# Reading a nanobody interface, mutant by mutant

The starting design is a nanobody modelled against a largely helical surface of bacterial holo-[acyl-carrier-protein] synthase.

Target sequence: MIRGIGIDIIEVARIEANIHKYGQKFLDKVFTEEEQKYCQSFRQSSKNFAGRFAAKEAVVKALGTGLTGGLSWTDLAILNNEQGKPYLALTDTFKKHFKNPLIHISISHCQEYATATAIWEE

Starting nanobody: EVQLVESGGGLVQAGGSLRLSCAASGFDVFLFRTGWYRQAPGKQRVVVASISILGTTNYSNSVKGRFTISRDNAKNTVYLQMNSLKPEDTAVYYCAKPKGVVLVLTLETVDYWGQGTQVTVSS

This is the structural model for those sequences.
Amino acid sequence: MIRGIGIDIIEVARIEANIHKYGQKFLDKVFTEEEQKYCQSFRQSSKNFAGRFAAKEAVVKALGTGLTGGLSWTDLAILNNEQGKPYLALTDTFKKHFKNPLIHISISHCQEYATATAIWEE
Amino acid sequence: EVQLVESGGGLVQAGGSLRLSCAASGFDVFLFRTGWYRQAPGKQRVVVASISILGTTNYSNSVKGRFTISRDNAKNTVYLQMNSLKPEDTAVYYCAKPKGVVLVLTLETVDYWGQGTQVTVSS
């Protein structure tokens, strides 16, 4: 049973501007160390950061309640398997708060935009 | 310790302008959806403007086109530029820190309130 659906679209340039202006402080508050390491391995890392942020926003929209109870952006991570496929990783705190949610994501981007969807089941 | 201090309110003639400031400490304003609320006499406190961590702004219909929310992350301060003020804008204006990651600002999303600043618009 689908409990929620979220979609987000963001401008890559807006992510790039925040990274330029606030640097590591912005990255550390929004992205896990593992996400940062993966994204920064690419020449145009802003696209990868934008896709991950869009995915996190889509997940939050699918949940419908926001992240409260001490949860933050880094309680969600968009990681990649060995084939490069993105998947959603959640902290134990996040899983406890939402009672082990089953969430699927998909990410796409072009030169100017990143978009993501999230489907919350059960 | 989280603190929010509003300033810039006062008495102004209809059609005039005011700029409100919300100086924050104990958290970084650019990492949360923040915004301005107001409470008119005898009314419930309502959201008038919000700004996301990426800088996307939203306004209530009653202030859209007249008010502009902005922030200065170096000063950890959120601003509300209020132009073309009307007597109906008379209220105590508040800024707030949300409980966490929120998609929409409501009364239920607020973790910490500022003390408020009075704006009075004479006709």
């Amino acid at each position: 049973m689908i409990r929620g659906i979220g979609i987000d679209i963001i401008e890559v340039a807006r992510i790039e501007a925040n990274i330029h202006k606030y640097g590591q402080k912005f990255l550390d508050k929004v992205f896990t160390e593992e996400e940062q390491k993966y994204c920064q391995s690419f020449r145009q890392s802003s696209k990868n950061f934008a896709g991950r942020f869009a995915a996190k926003e889509a997940v939050v929209k699918a949940l419908g309640t926001g992240l409260t109870g001490g949860l933050s952006w880094t309680d969600l991570a968009i990681l990649n398997n060995e084939q490069g496929k993105p998947y959603l990783a959640l902290t134990d705190t996040f899983k406890k708060h939402f009672k082990n949610p089953l969430i699927h994501i998909s990410i796409s981007h072009c030169q100017e935009y990143a978009t993501a969807t999230a489907i919350w089941e059960e | 310790e989280v603190q929010l201090v509003e300033s810039g309110g006062g008495l102004v003639q209809a059609g005039g302008s005011l700029r409100l400031s919300c100086a924050a400490s104990g958290f970084d304003v650019f990492l949360f959806r923040t915004g301005w609320y107001r409470q008119a006499p005898g009314k419930q406190r309502v959201v008038v403007a919000s700004i996301s961590i990426l800088g996307t702004t939203n306004y209530s219909n009653s202030v859209k086109g007249r008010f502009t929310i902005s922030r200065d992350n170096a000063k950890n301060t959120v601003y509300l530029q209020m132009n073309s003020l009307k007597p109906e804008d008379t209220a105590v204006y508040y800024c707030a820190k949300p409980k966490g990651v929120v998609l929409v600002l409501t009364l239920e999303t607020v973790d910490y309130w500022g003390q408020g600043t009075q704006v009075t618009v004479s006709s």

Every structure and binding verdict here comes from computation, not experiment. Numbering is sequential along each chain and follows no antibody scheme.

In the binder's CDR1, Asp28 forms a salt bridge with target Lys25, Phe30 rests on target Tyr22 and Lys25, and Leu31 meets target Lys29. Framework Asn73 hydrogen-bonds to target Tyr22. In CDR2, Ile53 and Leu54 share target Phe53, with Leu54 settled into a mostly hydrophobic patch. In CDR3, Val101 pairs its backbone with that of target Leu67, and Leu103 lies against target Val60 and Lys61.

Each mutant alters the binder and is compared with the reference, the best design so far.

## Asp28Glu + Phe32Tyr

Asp28 lies against target Lys25 and pairs with its charge, while Phe32 has no steady partner. Is this mutant predicted to improve on the start?

Yes, it is. Glu28 keeps the salt bridge without the packing, Tyr32 makes no lasting contact, and Leu54 loses touch with target Ile10. The contacts do not explain the gain, but both substitutions carry forward.

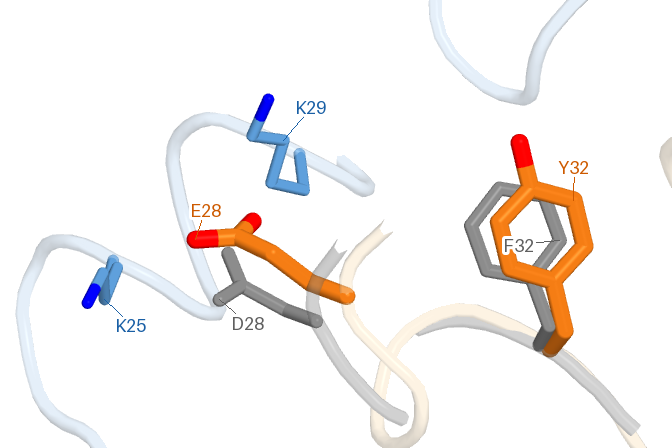
Asp28Glu + Phe32Tyr near target Lys25 and Lys29, with old side chains gray, new ones orange and target residues blue. Throughout, dashed lines are the polar contacts of just the one model drawn; the text counts only contacts that most of the models share.

## Leu54His + Thr56Ala

Leu54 sits among target Ile15, Asn18, Phe26 and Phe53, and Thr56 grazes target Arg14. What does this pair do to predicted binding?

It impairs it severely, leaving no reliable pose. Polar histidine probably suits the hydrophobic patch poorly, though losing the threonine may contribute.

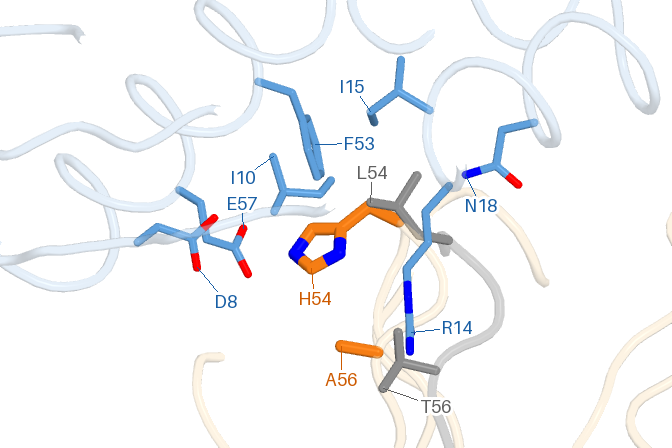
Leu54His + Thr56Ala near target Arg14, Ile15, Asn18 and Phe53.

## Gly55Ser + Lys99Tyr

Gly55 only brushes target Arg14, as Lys99 does target Leu67 and Thr68. How would you sum up the expected consequence?

Binding is predicted to be essentially unaltered, so the reference stays. Ser55 remains peripheral, Tyr99 rests on target Thr68, and Ile53 gains a backbone hydrogen bond to target Asn18. Added contacts need not make a better design.

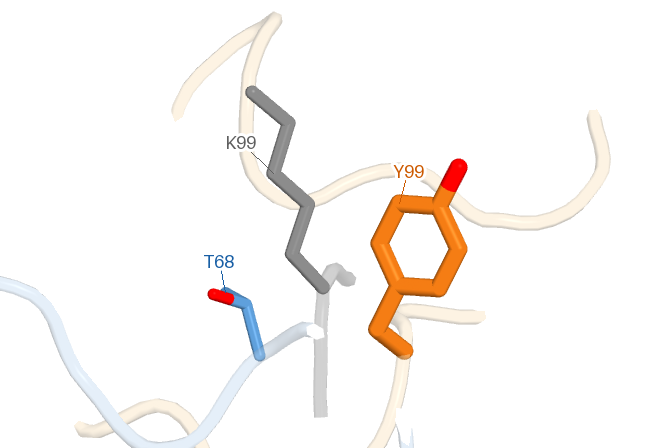
Lys99Tyr beside target Thr68.

## Leu54Met + Val101Ile

Leu54 occupies the helical patch, while Val101 touches target Val60, Leu67 and Trp73. Should we expect this mutant to beat the reference?

No, the two come out roughly equal, and neither substitution is kept. Met54 trades target Asn18 for Ile10 and Arg14, and the binder backbone at 54 and 55 hydrogen-bonds to that arginine. Ile101 preserves the backbone bond to target Leu67. Both sites stay hydrophobic, which may explain the tolerance.

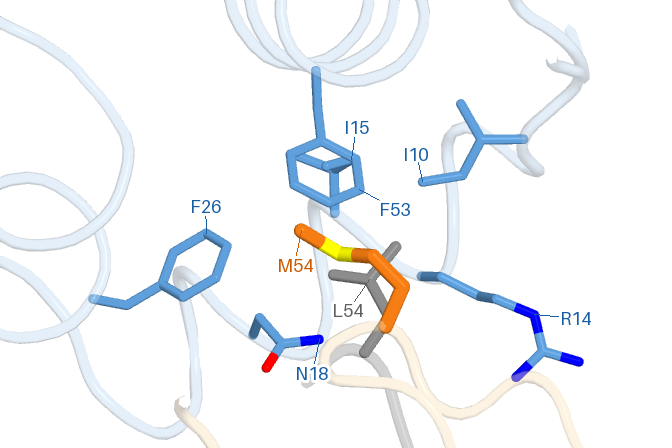
Leu54Met among target Ile10, Arg14, Ile15, Asn18, Phe26 and Phe53.

## Glu28Ile + Gly55Arg

Glu28 supplies the salt bridge to target Lys25, and Gly55 lies just within reach of target Arg14. What happens to modelled binding?

It falls sharply, with no trustworthy placement. Isoleucine cannot form a salt bridge, and arginine brings bulk and positive charge toward a basic stretch of the target. Either could be responsible.

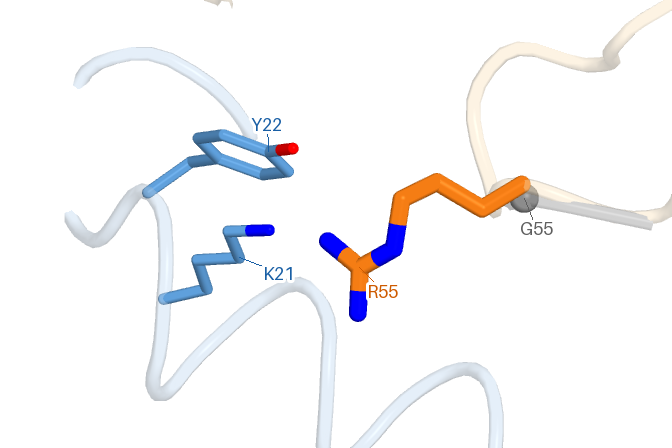
Gly55Arg laid onto the reference pose, near target Lys21 and Tyr22.

## Ile53Val + Val101Met

Binder Ile53 leans on target Phe53, and Val101 sits against target Val60, Leu67 and Trp73. What is the predicted consequence?

Binding is predicted to be greatly reduced, and the pose is uncertain. The shorter valine may lose its reach, or the long methionine may fit poorly where a compact side chain sits in the reference.

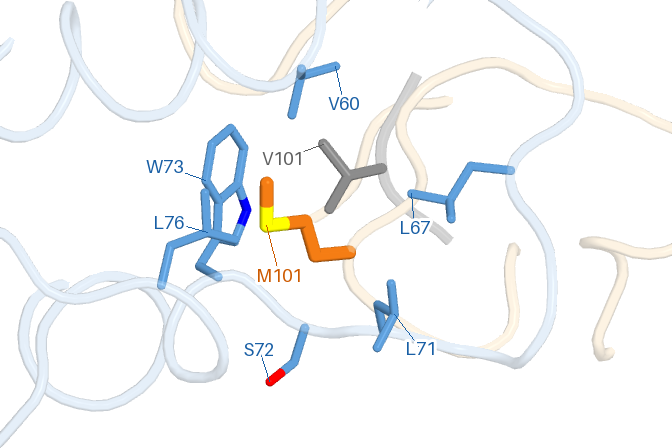
Val101Met near target Val60, Leu67 and Trp73.

## Leu54Phe + Gly100Tyr

Two aromatic rings replace Leu54, which contacts target Phe26 and Phe53 among others, and Gly100, which skims target Leu67. Is an improvement predicted?

No, this is a large step backward, without a dependable pose. A rigid ring may be the wrong shape at 54, or tyrosine may disturb the CDR3 backbone next to its hydrogen bond with the target.

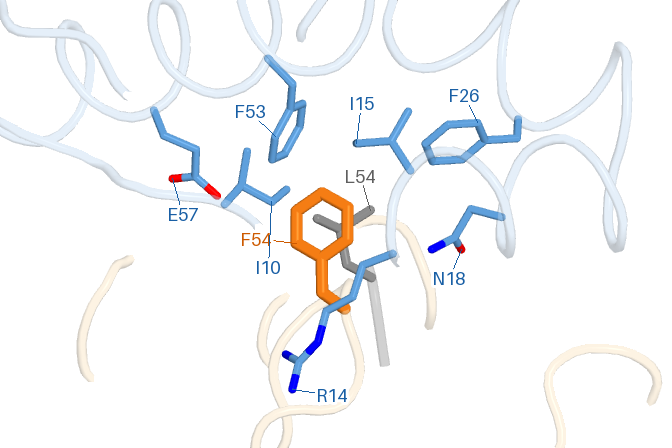
Leu54Phe among target Ile15, Asn18, Phe26 and Phe53.

## Glu28Asp + Lys99Arg

Glu28 pairs with target Lys25, and Lys99 lightly touches target Leu67 and Thr68. With both charges preserved, how does computed binding respond?

It weakens, and the binder cannot be placed with confidence. No contacts are available to explain why, but conserving charge evidently does not guarantee the same prediction.

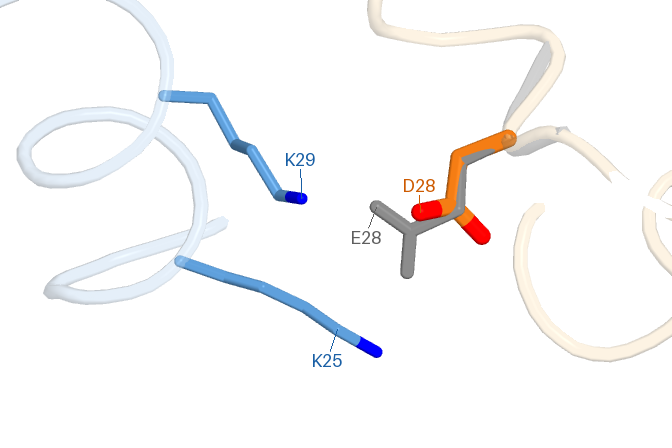
Glu28Asp laid onto the reference pose, near target Lys25 and Lys29.

## Phe30Val + Arg33Ile

In the reference, Phe30 rests on target Lys25 and Arg33 has no consistent contact. What is the expected effect?

Predicted binding is enhanced, and both substitutions join the reference. Binder Val30 touches target Tyr22. Ile53 gains contact with target Phe26 and a backbone hydrogen bond to target Asn18, while Leu54 reaches target Arg14. The altered CDR1 may let CDR2 seat more closely, though neither substitution can be credited alone.

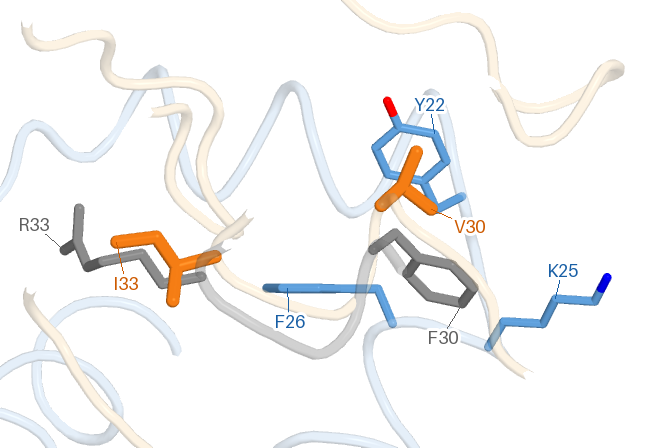
Phe30Val + Arg33Ile with target Tyr22, Lys25 and Phe26.

## Leu31Val + Val101Thr

Leu31 meets target Lys29, and Val101 now touches target Val60, Leu67, Ser72 and Trp73. Is this mutant predicted to surpass the new reference?

No, it falls far behind and has no convincing pose. Threonine resembles valine in shape but puts a hydroxyl in mostly nonpolar surroundings, a plausible cost. Shortening residue 31 may add to it.

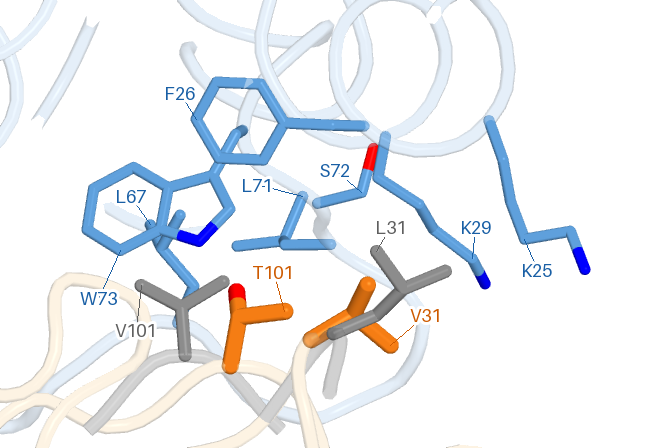
Leu31Val + Val101Thr near target Phe26, Lys29, Leu67 and Trp73.

## Leu54Tyr + Gly55Arg

Leu54 now contacts target Ile10, Arg14, Ile15, Asn18, Phe26 and Phe53, with Gly55 at the fringe. What becomes of predicted binding?

It is badly impaired, and no clear pose emerges. Two large neighbouring side chains probably crowd a turn that sits close to the target's helices.

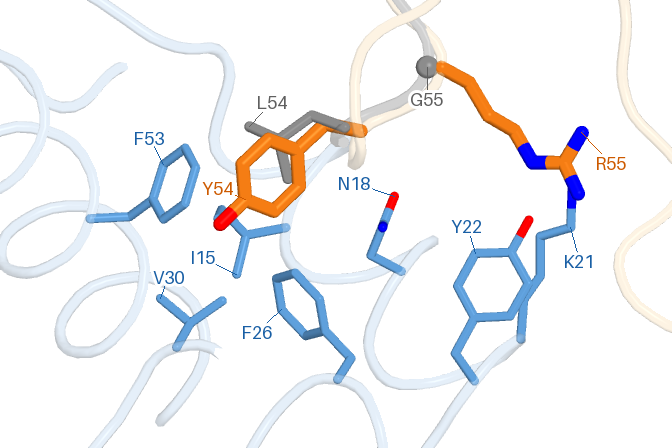
Leu54Tyr + Gly55Arg laid onto the reference pose, near target Asn18, Lys21, Tyr22, Phe26 and Phe53.

## Leu54Ala + Val101Ile

Leu54 fills the patch around target Phe53, and Val101 adjoins target Leu67 and Trp73. What follows from shrinking one and enlarging the other?

Modelled binding is much reduced, with the placement unresolved. Since Ile101 is tolerated alongside Met54, suspicion falls on alanine, which is probably too small to fill the patch.

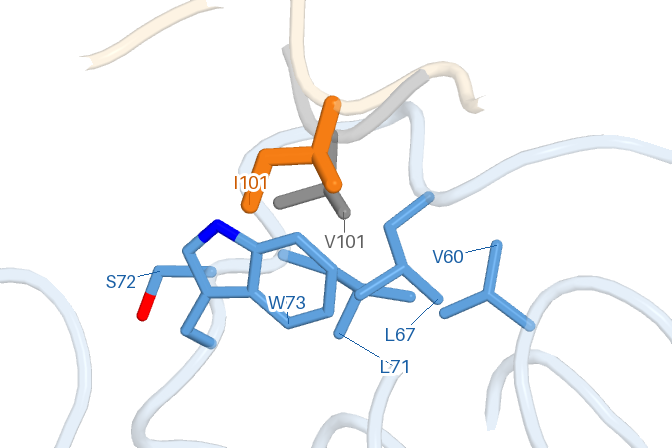
Val101Ile near target Val60, Leu67, Ser72 and Trp73.

## Val30Ile + Tyr32Arg

Binder Val30 touches target Tyr22, and in this reference Tyr32 lies against target Lys29 and hydrogen-bonds to it. Do the predictions favor this mutant?

No, they rank it far lower and give no firm pose. Arginine would put a positive charge beside the lysine, and the extra carbon at 30 may also fit poorly.

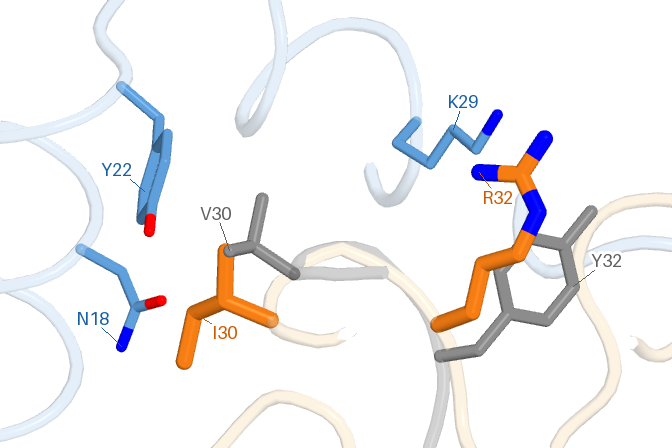
Val30Ile + Tyr32Arg near target Asn18, Tyr22 and Lys29.

## Leu31Trp + Leu103Tyr

Leu31 contacts target Lys29, while Leu103 lies among target Glu57, Val60, Lys61 and Trp73. What do aromatics here do to expected binding?

They have little net effect, and the reference stands. Trp31 spreads over target Tyr22, Lys25, Phe26 and Lys29, but Tyr103 keeps only target Lys61. Elsewhere in the binder, Thr56 gains a hydrogen bond to the target while Tyr32 and Ile53 lose theirs. Gains and losses plausibly cancel.

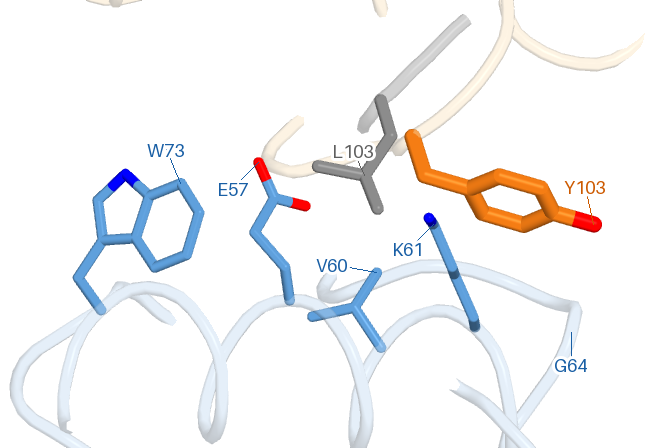
Leu103Tyr near target Glu57, Val60, Lys61 and Trp73.

## Gly100Ile + Val101Asp

Gly100 brushes target Leu67, and Val101 nestles between that residue and target Val60 and Trp73. What consequence would you predict?

Computed binding is heavily reduced, without a credible pose. Burying a carboxylate against nonpolar side chains is likely to be costly, and replacing glycine may strain the loop.

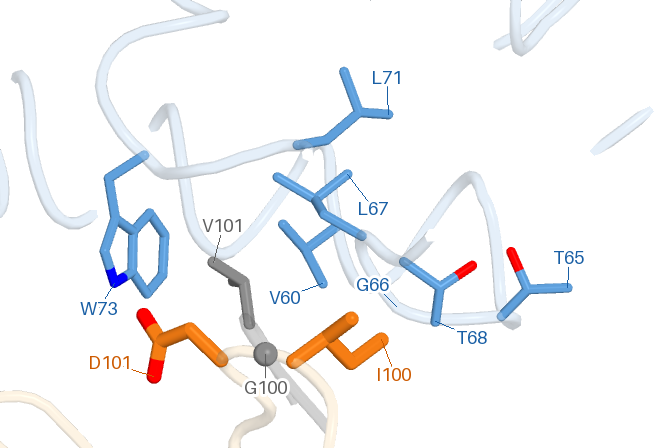
Gly100Ile + Val101Asp laid onto the reference pose, near target Val60, Leu67, Thr68 and Trp73.

## Leu54Val + Gly55Arg

Leu54 reaches target Ile15, Phe26 and Phe53, while Gly55 scarcely meets target Arg14. Is this pair predicted to be an improvement?

No, it is a major setback, with the pose in doubt. Valine may be too short. However, all three mutants carrying Arg55 fare very badly, so the arginine is also suspect.

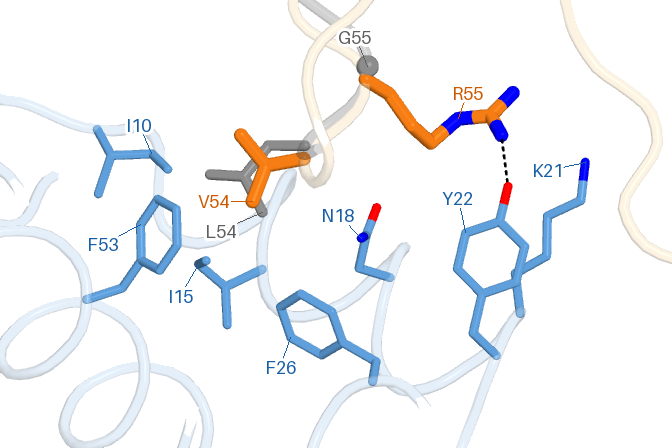
Leu54Val + Gly55Arg near target Ile15, Lys21, Tyr22, Phe26 and Phe53.

## Val101Leu + Leu103Gly

Val101 and Leu103 both press against target Val60 and Trp73. How does predicted binding fare?

It suffers greatly, and the model offers no secure placement. Glycine removes a whole hydrophobic side chain, and leucine at 101, which branches farther from the backbone than valine, may not fit the same space.

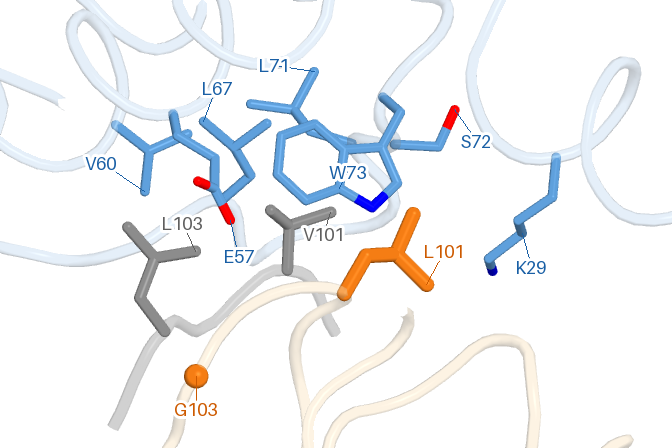
Val101Leu + Leu103Gly laid onto the reference pose, near target Glu57, Val60, Leu67 and Trp73.

## Glu28Asp + Val101Ile

Glu28 lies along target Lys25 and forms a salt bridge with it, and Val101 contacts target Val60, Leu67, Ser72 and Trp73. What is the modelled consequence?

Predicted binding is greatly enhanced, and this mutant becomes the reference. Asp28 retains the salt bridge, while Ile101 keeps the backbone bond and rests on target Leu67 and Trp73. Isoleucine may fill this spot better, but the contacts do not explain so large a gain. Each substitution also appears in mutants that bring no improvement, so context seems to matter.

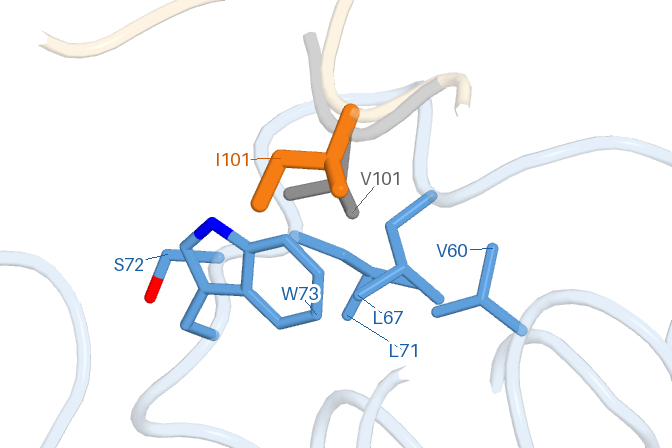
Val101Ile beside target Val60, Leu67, Leu71, Ser72 and Trp73.

## What the predictions favor

The best design overall is this last mutant, predicted to bind far better than the start. It differs from the start by Phe30Val + Phe32Tyr + Arg33Ile + Val101Ile, since position 28 has returned to aspartate.

Final nanobody: EVQLVESGGGLVQAGGSLRLSCAASGFDVVLYITGWYRQAPGKQRVVVASISILGTTNYSNSVKGRFTISRDNAKNTVYLQMNSLKPEDTAVYYCAKPKGIVLVLTLETVDYWGQGTQVTVSS

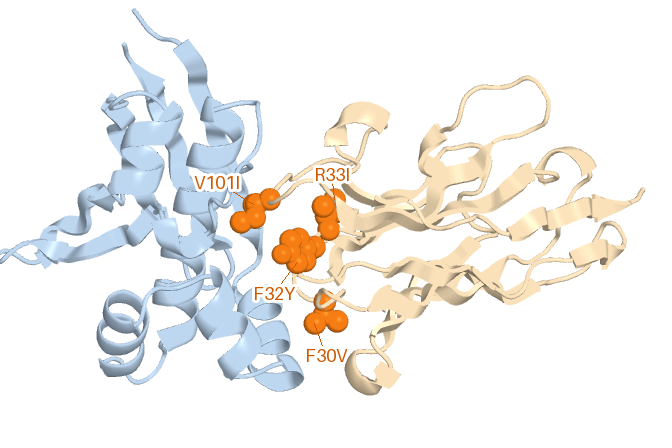
The final complex, with the target pale blue, the binder pale orange and side chains that differ from the start as orange spheres.

Because substitutions come in pairs, preferences at single positions are inferences. The predictions favor two hydrophobic anchors. In CDR2, Ile53 and Leu54 cover target Phe26 and Phe53, and position 54 appears to need a medium-sized, nonaromatic side chain such as leucine or methionine. In CDR3, position 101 favors isoleucine or valine, both nonpolar and branched near the backbone, with that backbone bonded to target Leu67. Leu103 completes this anchor against target Val60 and Trp73.

CDR1 complements the target's lysines, with an acid at 28 for Lys25 and tyrosine at 32 for Lys29. Valine at 30 is favored together with isoleucine at 33, and aromatics at 31 and 103 are tolerated as a pair.

The predictions argue against rings or short side chains at 54, arginine at 32 or 55, bulk at 100, polar or longer-reaching residues at 101, and removing the side chain at 103.